# Fitting a minibinder to DprA-like DNA processing chain A

The target is DprA-like DNA processing chain A, or possibly one domain of it. Its binding site is largely helical and mixes aromatic, aliphatic and charged side chains. Our binder is a helical miniprotein of 78 residues.

Target sequence: MRRVLITGSRVWKDRSLVWHALGIELQRSPNGLTVVHGACPYGGADDIADRWAWGMRQEGHNVVPEPHRADWESYGKAAGPIRNQLMVDLGADVCLAFPLGVSRGTRHCMAAAEKAGIPVINFGDRS

Starting binder: MLSEREFEEIFAFVFAQFSVKAGLDPEEWKKVYEEVKEKVDKLRKKGYSRKELKKLSYKYLGEAFAREVKEHKKREGL

Predicted structure:
């Protein structure tokens, strides 16, 4: 089962780009797709990907949302980076990244994925 | 009335089926998304059912993507 790691800005708004990118990954995934994301409570790229994954699942596609909430209560300010590293350590076949501007959390996840040898496709940075 | 979240799930499902086949660039499918989402969301607010909104999403996205594919080919066919 192919694993796609989503990382991106909590203020990412362009749903069409996220959904298109995930659709392409599903086409490449004959045995199904797991959508790994950080479950940001404020929305953004995580929520956009989660809505797509649930929509696909409801229509009978083999798509599994895999949310990973940061544990702010246990780790405070370190919760985000710890959660990002856990997602990378669990493994992914590709990381789809949606940074906006500084996006320190997103760029942390991108760097961790790169260090782990996970290909990162950057849909942000206007390039 | 169908919630925004439930509607987004349906619309995401239908949108992705068209966008992956269309061969358009990001600006072109973003244009389709914004146009059709607004149109169908107005119908959601009027109380259209889940099944009706799914059918109308297929109809309007199909029409809008077909138009944009035709325009894309015209630009490339120069």
């Amino acid at each position: 089962m192919r694993r796609v790691l989503i990382t991106g800005s909590r203020v990412w708004k362009d749903r069409s780009l996220v959904w298109h990118a995930l659709g392409i990954e599903l086409q490449r995934s004959p045995n199904g797709l797991t959508v790994v994301h950080g479950a940001c409570p404020y929305g953004g790229a995580d929520d956009i990907a989660d809505r797509w994954a649930w929509g696909m699942r409801q229509e009978g596609h083999n798509v599994v949302p895999e949310p990973h909430r940061a544990d702010w209560e246990s780790y405070g300010k370190a919760a985000g980076p710890i959660r990002n590293q856990l997602m990378v350590d669990l493994g992914a076949d590709v990381c789809l990244a949606f940074p906006l501007g500084v996006s320190r959390g997103t760029r942390h996840c991108m760097a961790a994925a790169e260090k782990a040898g996970i290909p990162v496709i950057n849909f942000g940075d206007r390039s | 009335m169908l919630s925004e979240r439930e509607f987004e799930e349906i619309f995401a499902f239908v949108f992705a089926q068209f966008s992956v086949k269309a061969g358009l660039d990001p600006e072109e499918w973003k244009k389709v998304y914004e146009e059709v989402k607004e149109k169908v969301d107005k119908l959601r607010k009027k109380g259209y059912s889940r099944k009706e909104l799914k059918k109308l999403s297929y109809k309007y996205l199909g029409e809008a993507f077909a138009r944009e594919v035709k325009e894309h080919k015209k630009r490339e066919g120069l």

Every structure here, and every gain, loss or tie in binding, is computed rather than measured. Each trial makes one replacement in the parent, meaning the best design so far.

## Trial 1: W29L

Problem: Binder Trp29, in helix 2, rests against target Ser16 and His20. Briefly: W29L and predicted binding?

Solution: It impairs it greatly. No reliable bound structure emerges, so contacts cannot explain the loss. This particular parent may depend on the large ring's packing.

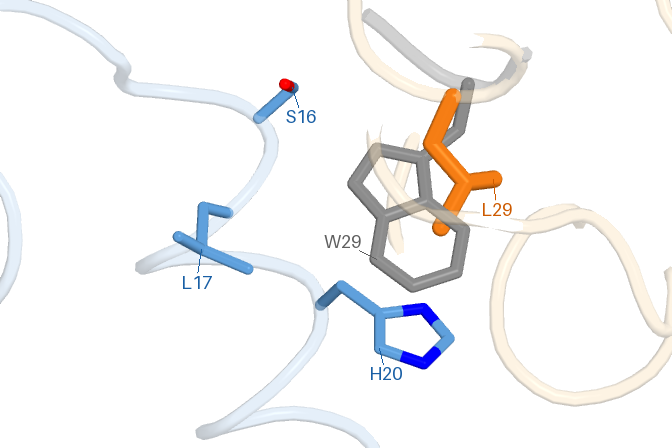
W29L on the parent's pose, with the old side chain gray, the new one orange, and target Ser16, Leu17 and His20 blue. Each close-up shows one of several predicted models, with close polar atoms joined by dashes; the text goes by what most predictions agree on, which may be fewer bonds.

## Trial 2: F13Q

Problem: Binder Phe13, in helix 1, touches target Met56, Glu59 and His61. Say we introduce F13Q. Gain, loss, or no real change?

Solution: A predicted loss. The new contacts are uncertain, but flexible, polar glutamine probably covers this patch less well than a flat ring.

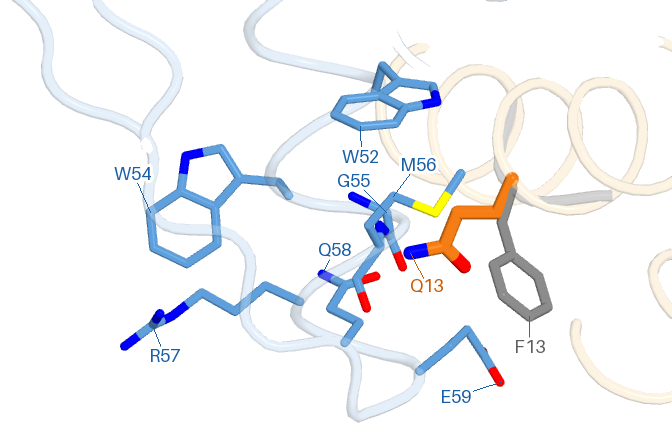
F13Q on the parent's pose, near target Trp52, Met56 and Glu59.

## Trial 3: E8I

Problem: Binder Glu8, in helix 1, lies against target Arg15, Trp19 and Arg51, forming a salt bridge with Arg15. What is E8I likely to do to binding?

Solution: Diminish it sharply, by prediction. The binder's placement is unresolved. Isoleucine presumably leaves two target arginines without a negative partner between them.

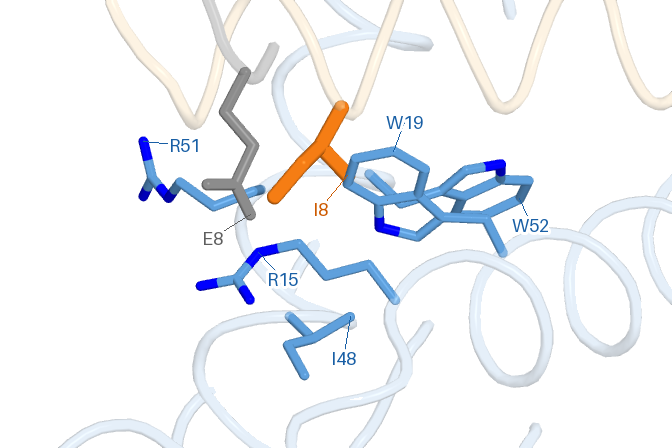
E8I on the parent's pose, near target Arg15, Trp19 and Arg51.

## Trial 4: F13Y

Problem: Return to binder Phe13, against target Met56, Glu59 and His61. Does F13Y bring stronger binding than the parent's?

Solution: Yes, stronger binding is predicted, and F13Y is carried forward. Tyrosine touches the same three residues, so the contacts do not explain the gain. Perhaps the ring preserves the packing while the hydroxyl suits its polar neighbours.

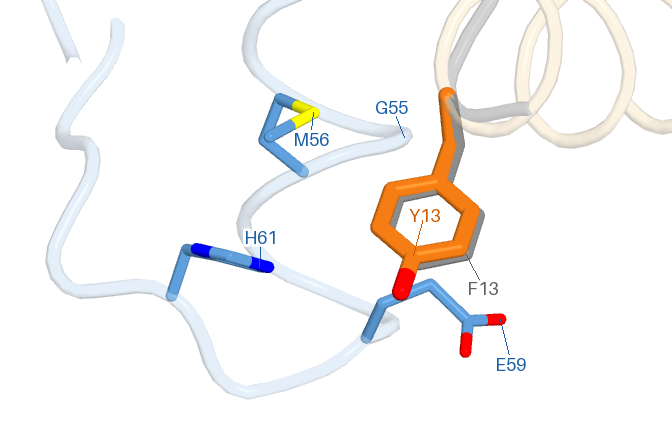
F13Y with target Met56, Glu59 and His61.

## Trial 5: Y33E

Problem: Binder Tyr33, in helix 2, covers target Arg15, Ser16 and Trp19. In brief, how does Y33E affect binding?

Solution: It impairs predicted binding, leaving no dependable pose. A negative charge near the target's Arg15 looks attractive, but apparently cannot make up for a lost aromatic surface.

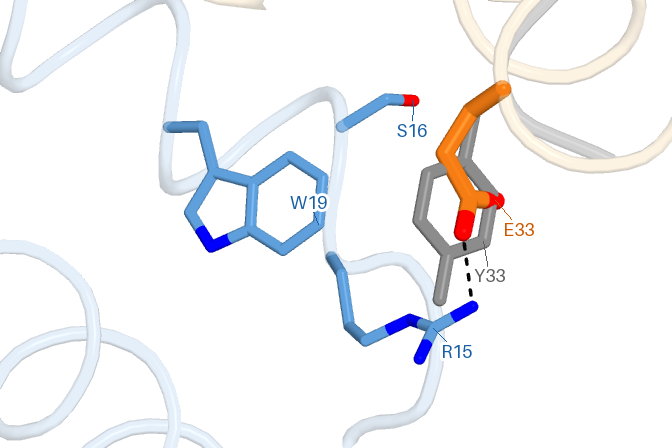
Y33E with target Arg15, Ser16 and Trp19.

## Trial 6: Y33G

Problem: Suppose we make Y33G, at the same contact with target Arg15, Ser16 and Trp19. Gain, loss, or neither?

Solution: A large predicted loss, with the contacts unresolved. Glycine has no side chain to pack and also tends to loosen helices, which may explain why it costs more than glutamate.

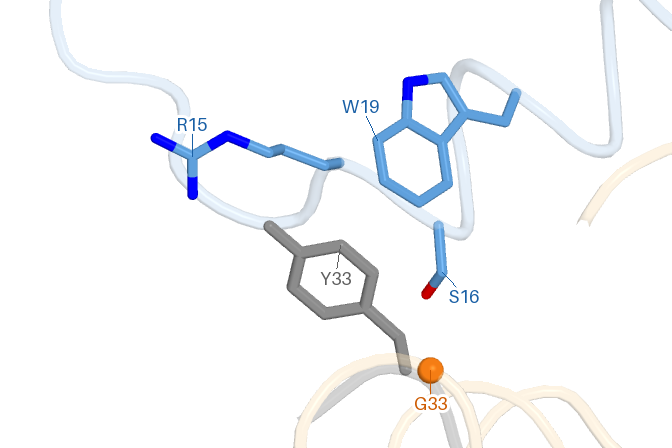
Y33G with target Arg15, Ser16 and Trp19.

## Trial 7: R50H

Problem: Binder Arg50, in helix 3, hydrogen-bonds to target Gln58. What should we expect of R50H?

Solution: Expect much weaker binding. We have no trustworthy structure to inspect, but histidine is shorter and mostly uncharged, and may fail to reach the glutamine.

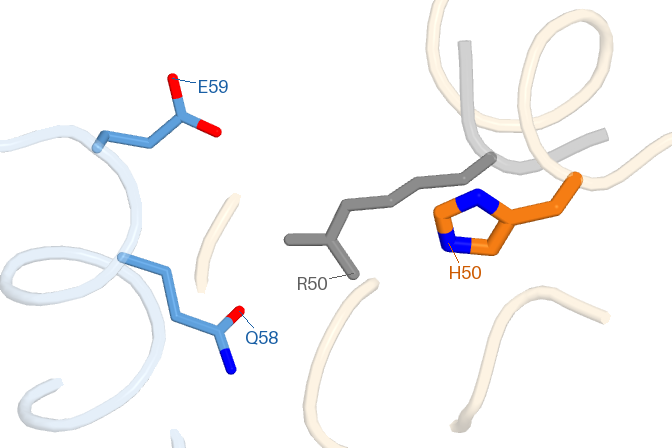
R50H on the parent's pose, near target Gln58 and Glu59.

## Trial 8: E8L

Problem: Binder Glu8 pairs with target Arg15 and touches Trp19 and Arg51. Does E8L strengthen binding over the parent?

Solution: No, modelled binding weakens greatly, and the pose is uncertain. Leucine suits helices better than isoleucine yet also fares badly, which points toward the missing carboxylate as the cause.

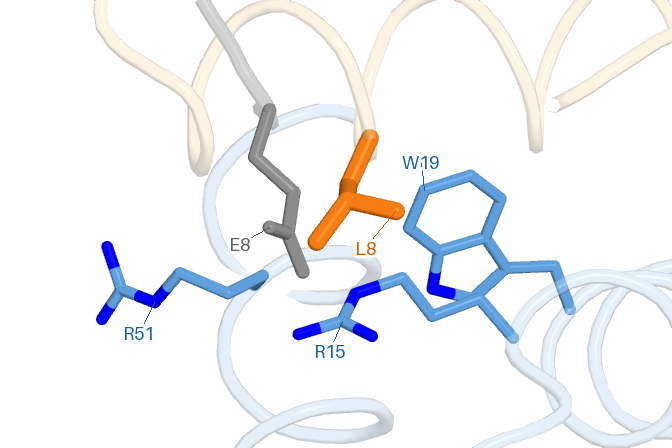
E8L on the parent's pose, near target Arg15, Trp19 and Arg51.

## Trial 9: A12I

Problem: Binder Ala12, in helix 1, sits against target Trp19 and Trp52. Briefly: A12I and predicted binding?

Solution: It impairs it severely, and no clear arrangement emerges. Two tryptophans might seem to invite a larger hydrophobic partner, but branched isoleucine probably needs more room than they leave.

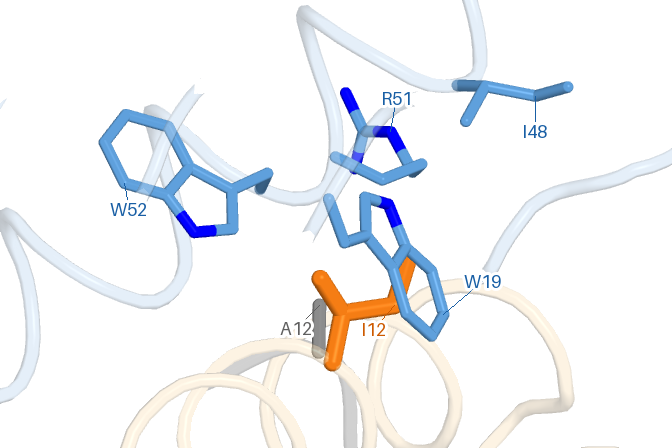
A12I on the parent's pose, near target Trp19, Ile48 and Trp52.

## Trial 10: E9D

Problem: Binder Glu9, in helix 1, lies along target Arg51, Trp54 and Gly55, with a salt bridge to Arg51 and a hydrogen bond to Gln58. Say we build in E9D. Gain, loss, or no real change?

Solution: A large computed loss. Aspartate's contacts cannot be assigned. It keeps the charge but is one methylene shorter and less comfortable in a helix, so reach or helix stability may be at stake.

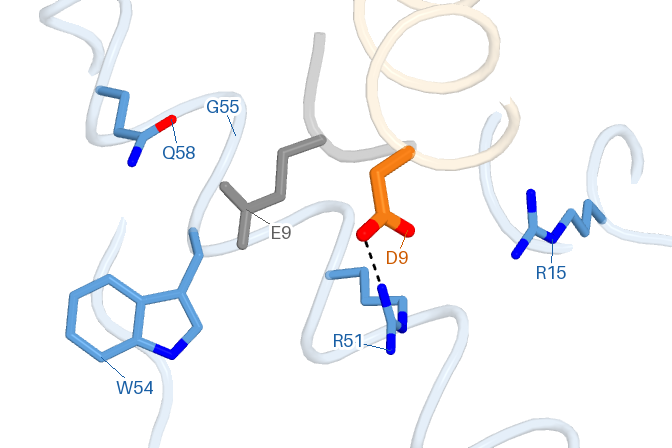
E9D with target Arg51, Trp54, Gly55 and Gln58.

## Trial 11: W29L

Problem: Binder Trp29 still touches target Ser16 and His20, in a parent carrying Tyr13. What is W29L likely to do to binding?

Solution: Enhance it greatly, by prediction, and this variant becomes the parent. Leu29 keeps only the contact with target His20. Binder Pro26 gains packing against target Leu17, as does binder Ser19 against His20. Meanwhile, binder Tyr13 loses touch with target His61, and binder Glu8 comes near the like-charged target Asp47.

The smaller side chain may let the binder settle differently. The same replacement scores as a large loss in trial 1, and the two parents differ only at position 13. Its effect thus seems to depend on Tyr13, although the contacts do not show how.

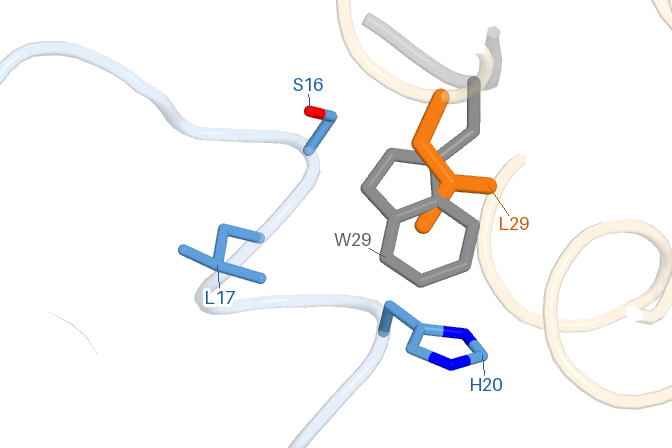
W29L with target Ser16, Leu17 and His20.

## Trial 12: E8H

Problem: Binder Glu8 still bridges to target Arg15 and touches Trp19 and Arg51, now with Asp47 nearby. Does E8H give tighter binding than the parent's?

Solution: No, predicted binding is far weaker, with no settled pose. Histidine could ease repulsion from the target's Asp47, but the salt bridge probably matters more.

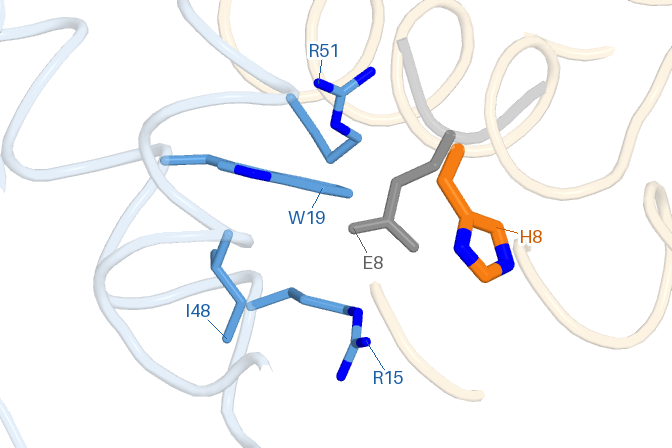
E8H on the parent's pose, near target Arg15, Trp19 and Arg51.

## Trial 13: I10L

Problem: Binder Ile10, in helix 1, makes no consistent contact with the target. In short: I10L and binding?

Solution: No appreciable predicted effect, so the parent keeps Ile10. Leucine just grazes target Glu59, and binder Arg50 loses its hydrogen bond to target Gln58. Exchanging similar side chains at the interface's edge plausibly matters little.

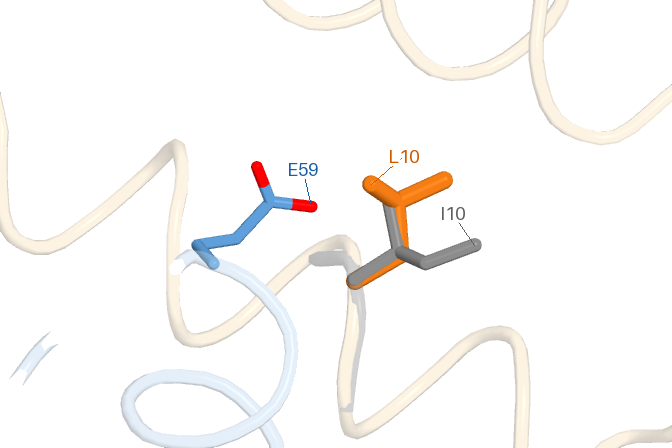
I10L with target Glu59.

## Trial 14: E8Y

Problem: Say we engineer E8Y, where the binder's glutamate meets target Arg15, Trp19 and Arg51. Gain, loss, or no change?

Solution: A large predicted loss, without a reliable placement. Tyrosine can stack against arginine or tryptophan, yet it does not stand in for glutamate here. The lost negative charge is the likeliest thread through all four replacements.

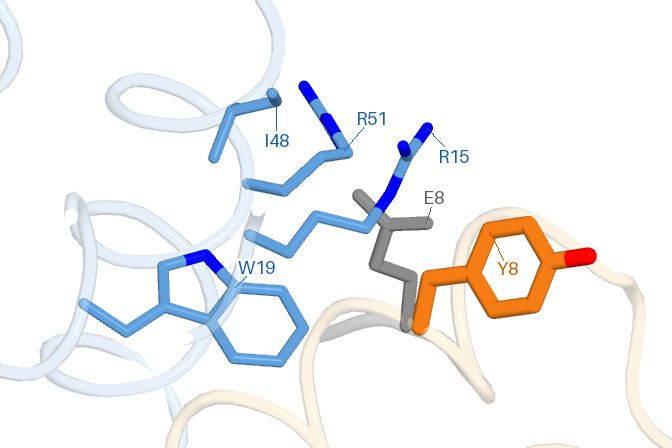
E8Y on the parent's pose, near target Arg15, Trp19 and Arg51.

## Trial 15: A16T

Problem: Binder Ala16, in helix 1, lightly brushes target Trp19 and Trp52. What is A16T likely to do?

Solution: It greatly enhances predicted binding and is carried forward. Thr16 hydrogen-bonds to target Trp52. Binder Tyr13 regains target His61, and binder Glu8 is no longer close to target Asp47. Threonine probably fills spare room while offering its hydroxyl to the tryptophan's ring NH.

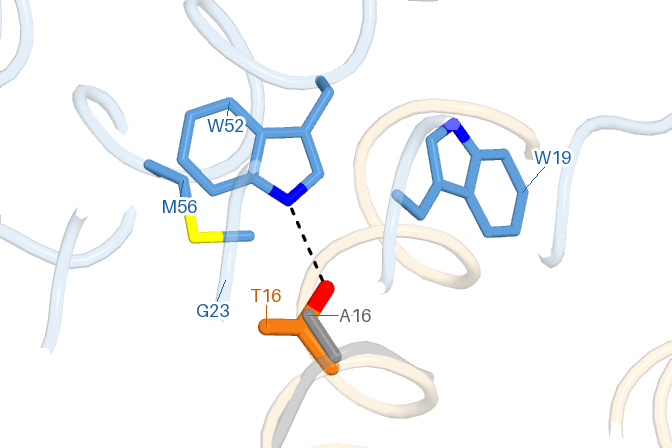
A16T with target Trp19, Gly23, Trp52 and Met56.

## Trial 16: E9R

Problem: Binder Glu9 touches target Arg51, Trp54 and Gly55, with a salt bridge to Arg51. Does E9R bring stronger binding than the parent's?

Solution: No, predicted binding roughly matches the parent's, and Glu9 stays. Arginine keeps all three packing contacts, gives up the salt bridge and hydrogen-bonds to target Gln58. Since charge reversal is tolerated and shorter aspartate is not, length appears to matter more than charge.

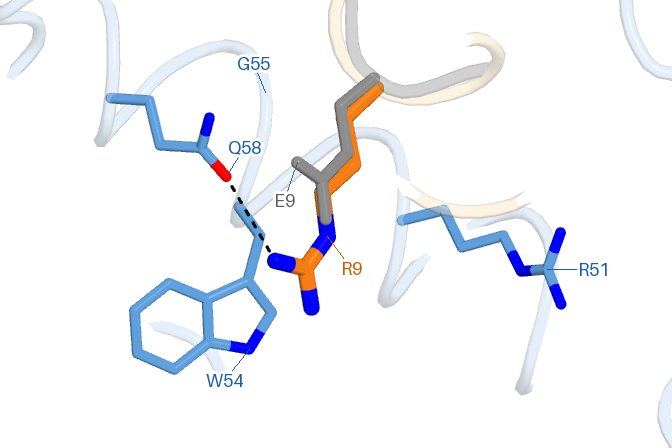
E9R with target Arg51, Trp54, Gly55 and Gln58.

## What does this target want?

The best design combines F13Y, W29L and A16T. Its interface is modelled with confidence, and its predicted binding is far better than the starting binder's.

Final binder: MLSEREFEEIFAYVFTQFSVKAGLDPEELKKVYEEVKEKVDKLRKKGYSRKELKKLSYKYLGEAFAREVKEHKKREGL

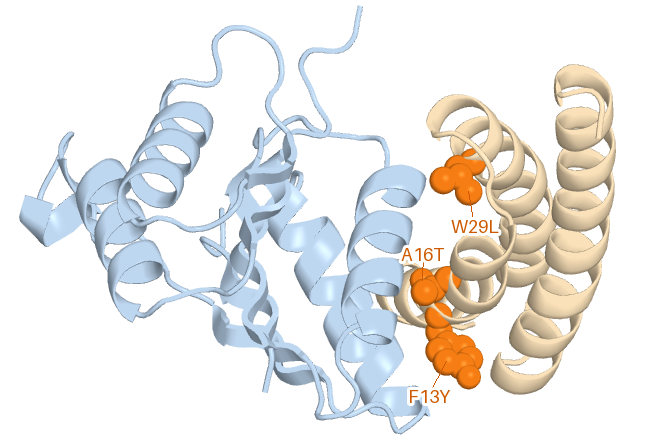
The final complex, with the target pale blue, the binder pale orange, and the side chains from F13Y, A16T and W29L as orange spheres.

Binder helix 1 carries most of the interface. There the predictions favor glutamate at position 8 between target Arg15 and Arg51, a long side chain of either charge at 9, and an aromatic ring at 13, preferably tyrosine. Beside target Trp19 and Trp52, they favor small alanine at 12 and hydrogen-bonding threonine at 16.

On the other binder helices, they favor tyrosine at 33 and arginine over histidine at 50. Leucine is preferred at 29 with Tyr13 present, but tryptophan is preferred with Phe13.

By these predictions, the changes to avoid in the binder are removing the charge at 8, shortening 9, adding branched bulk at 12, and giving up the rings at 13 or 33.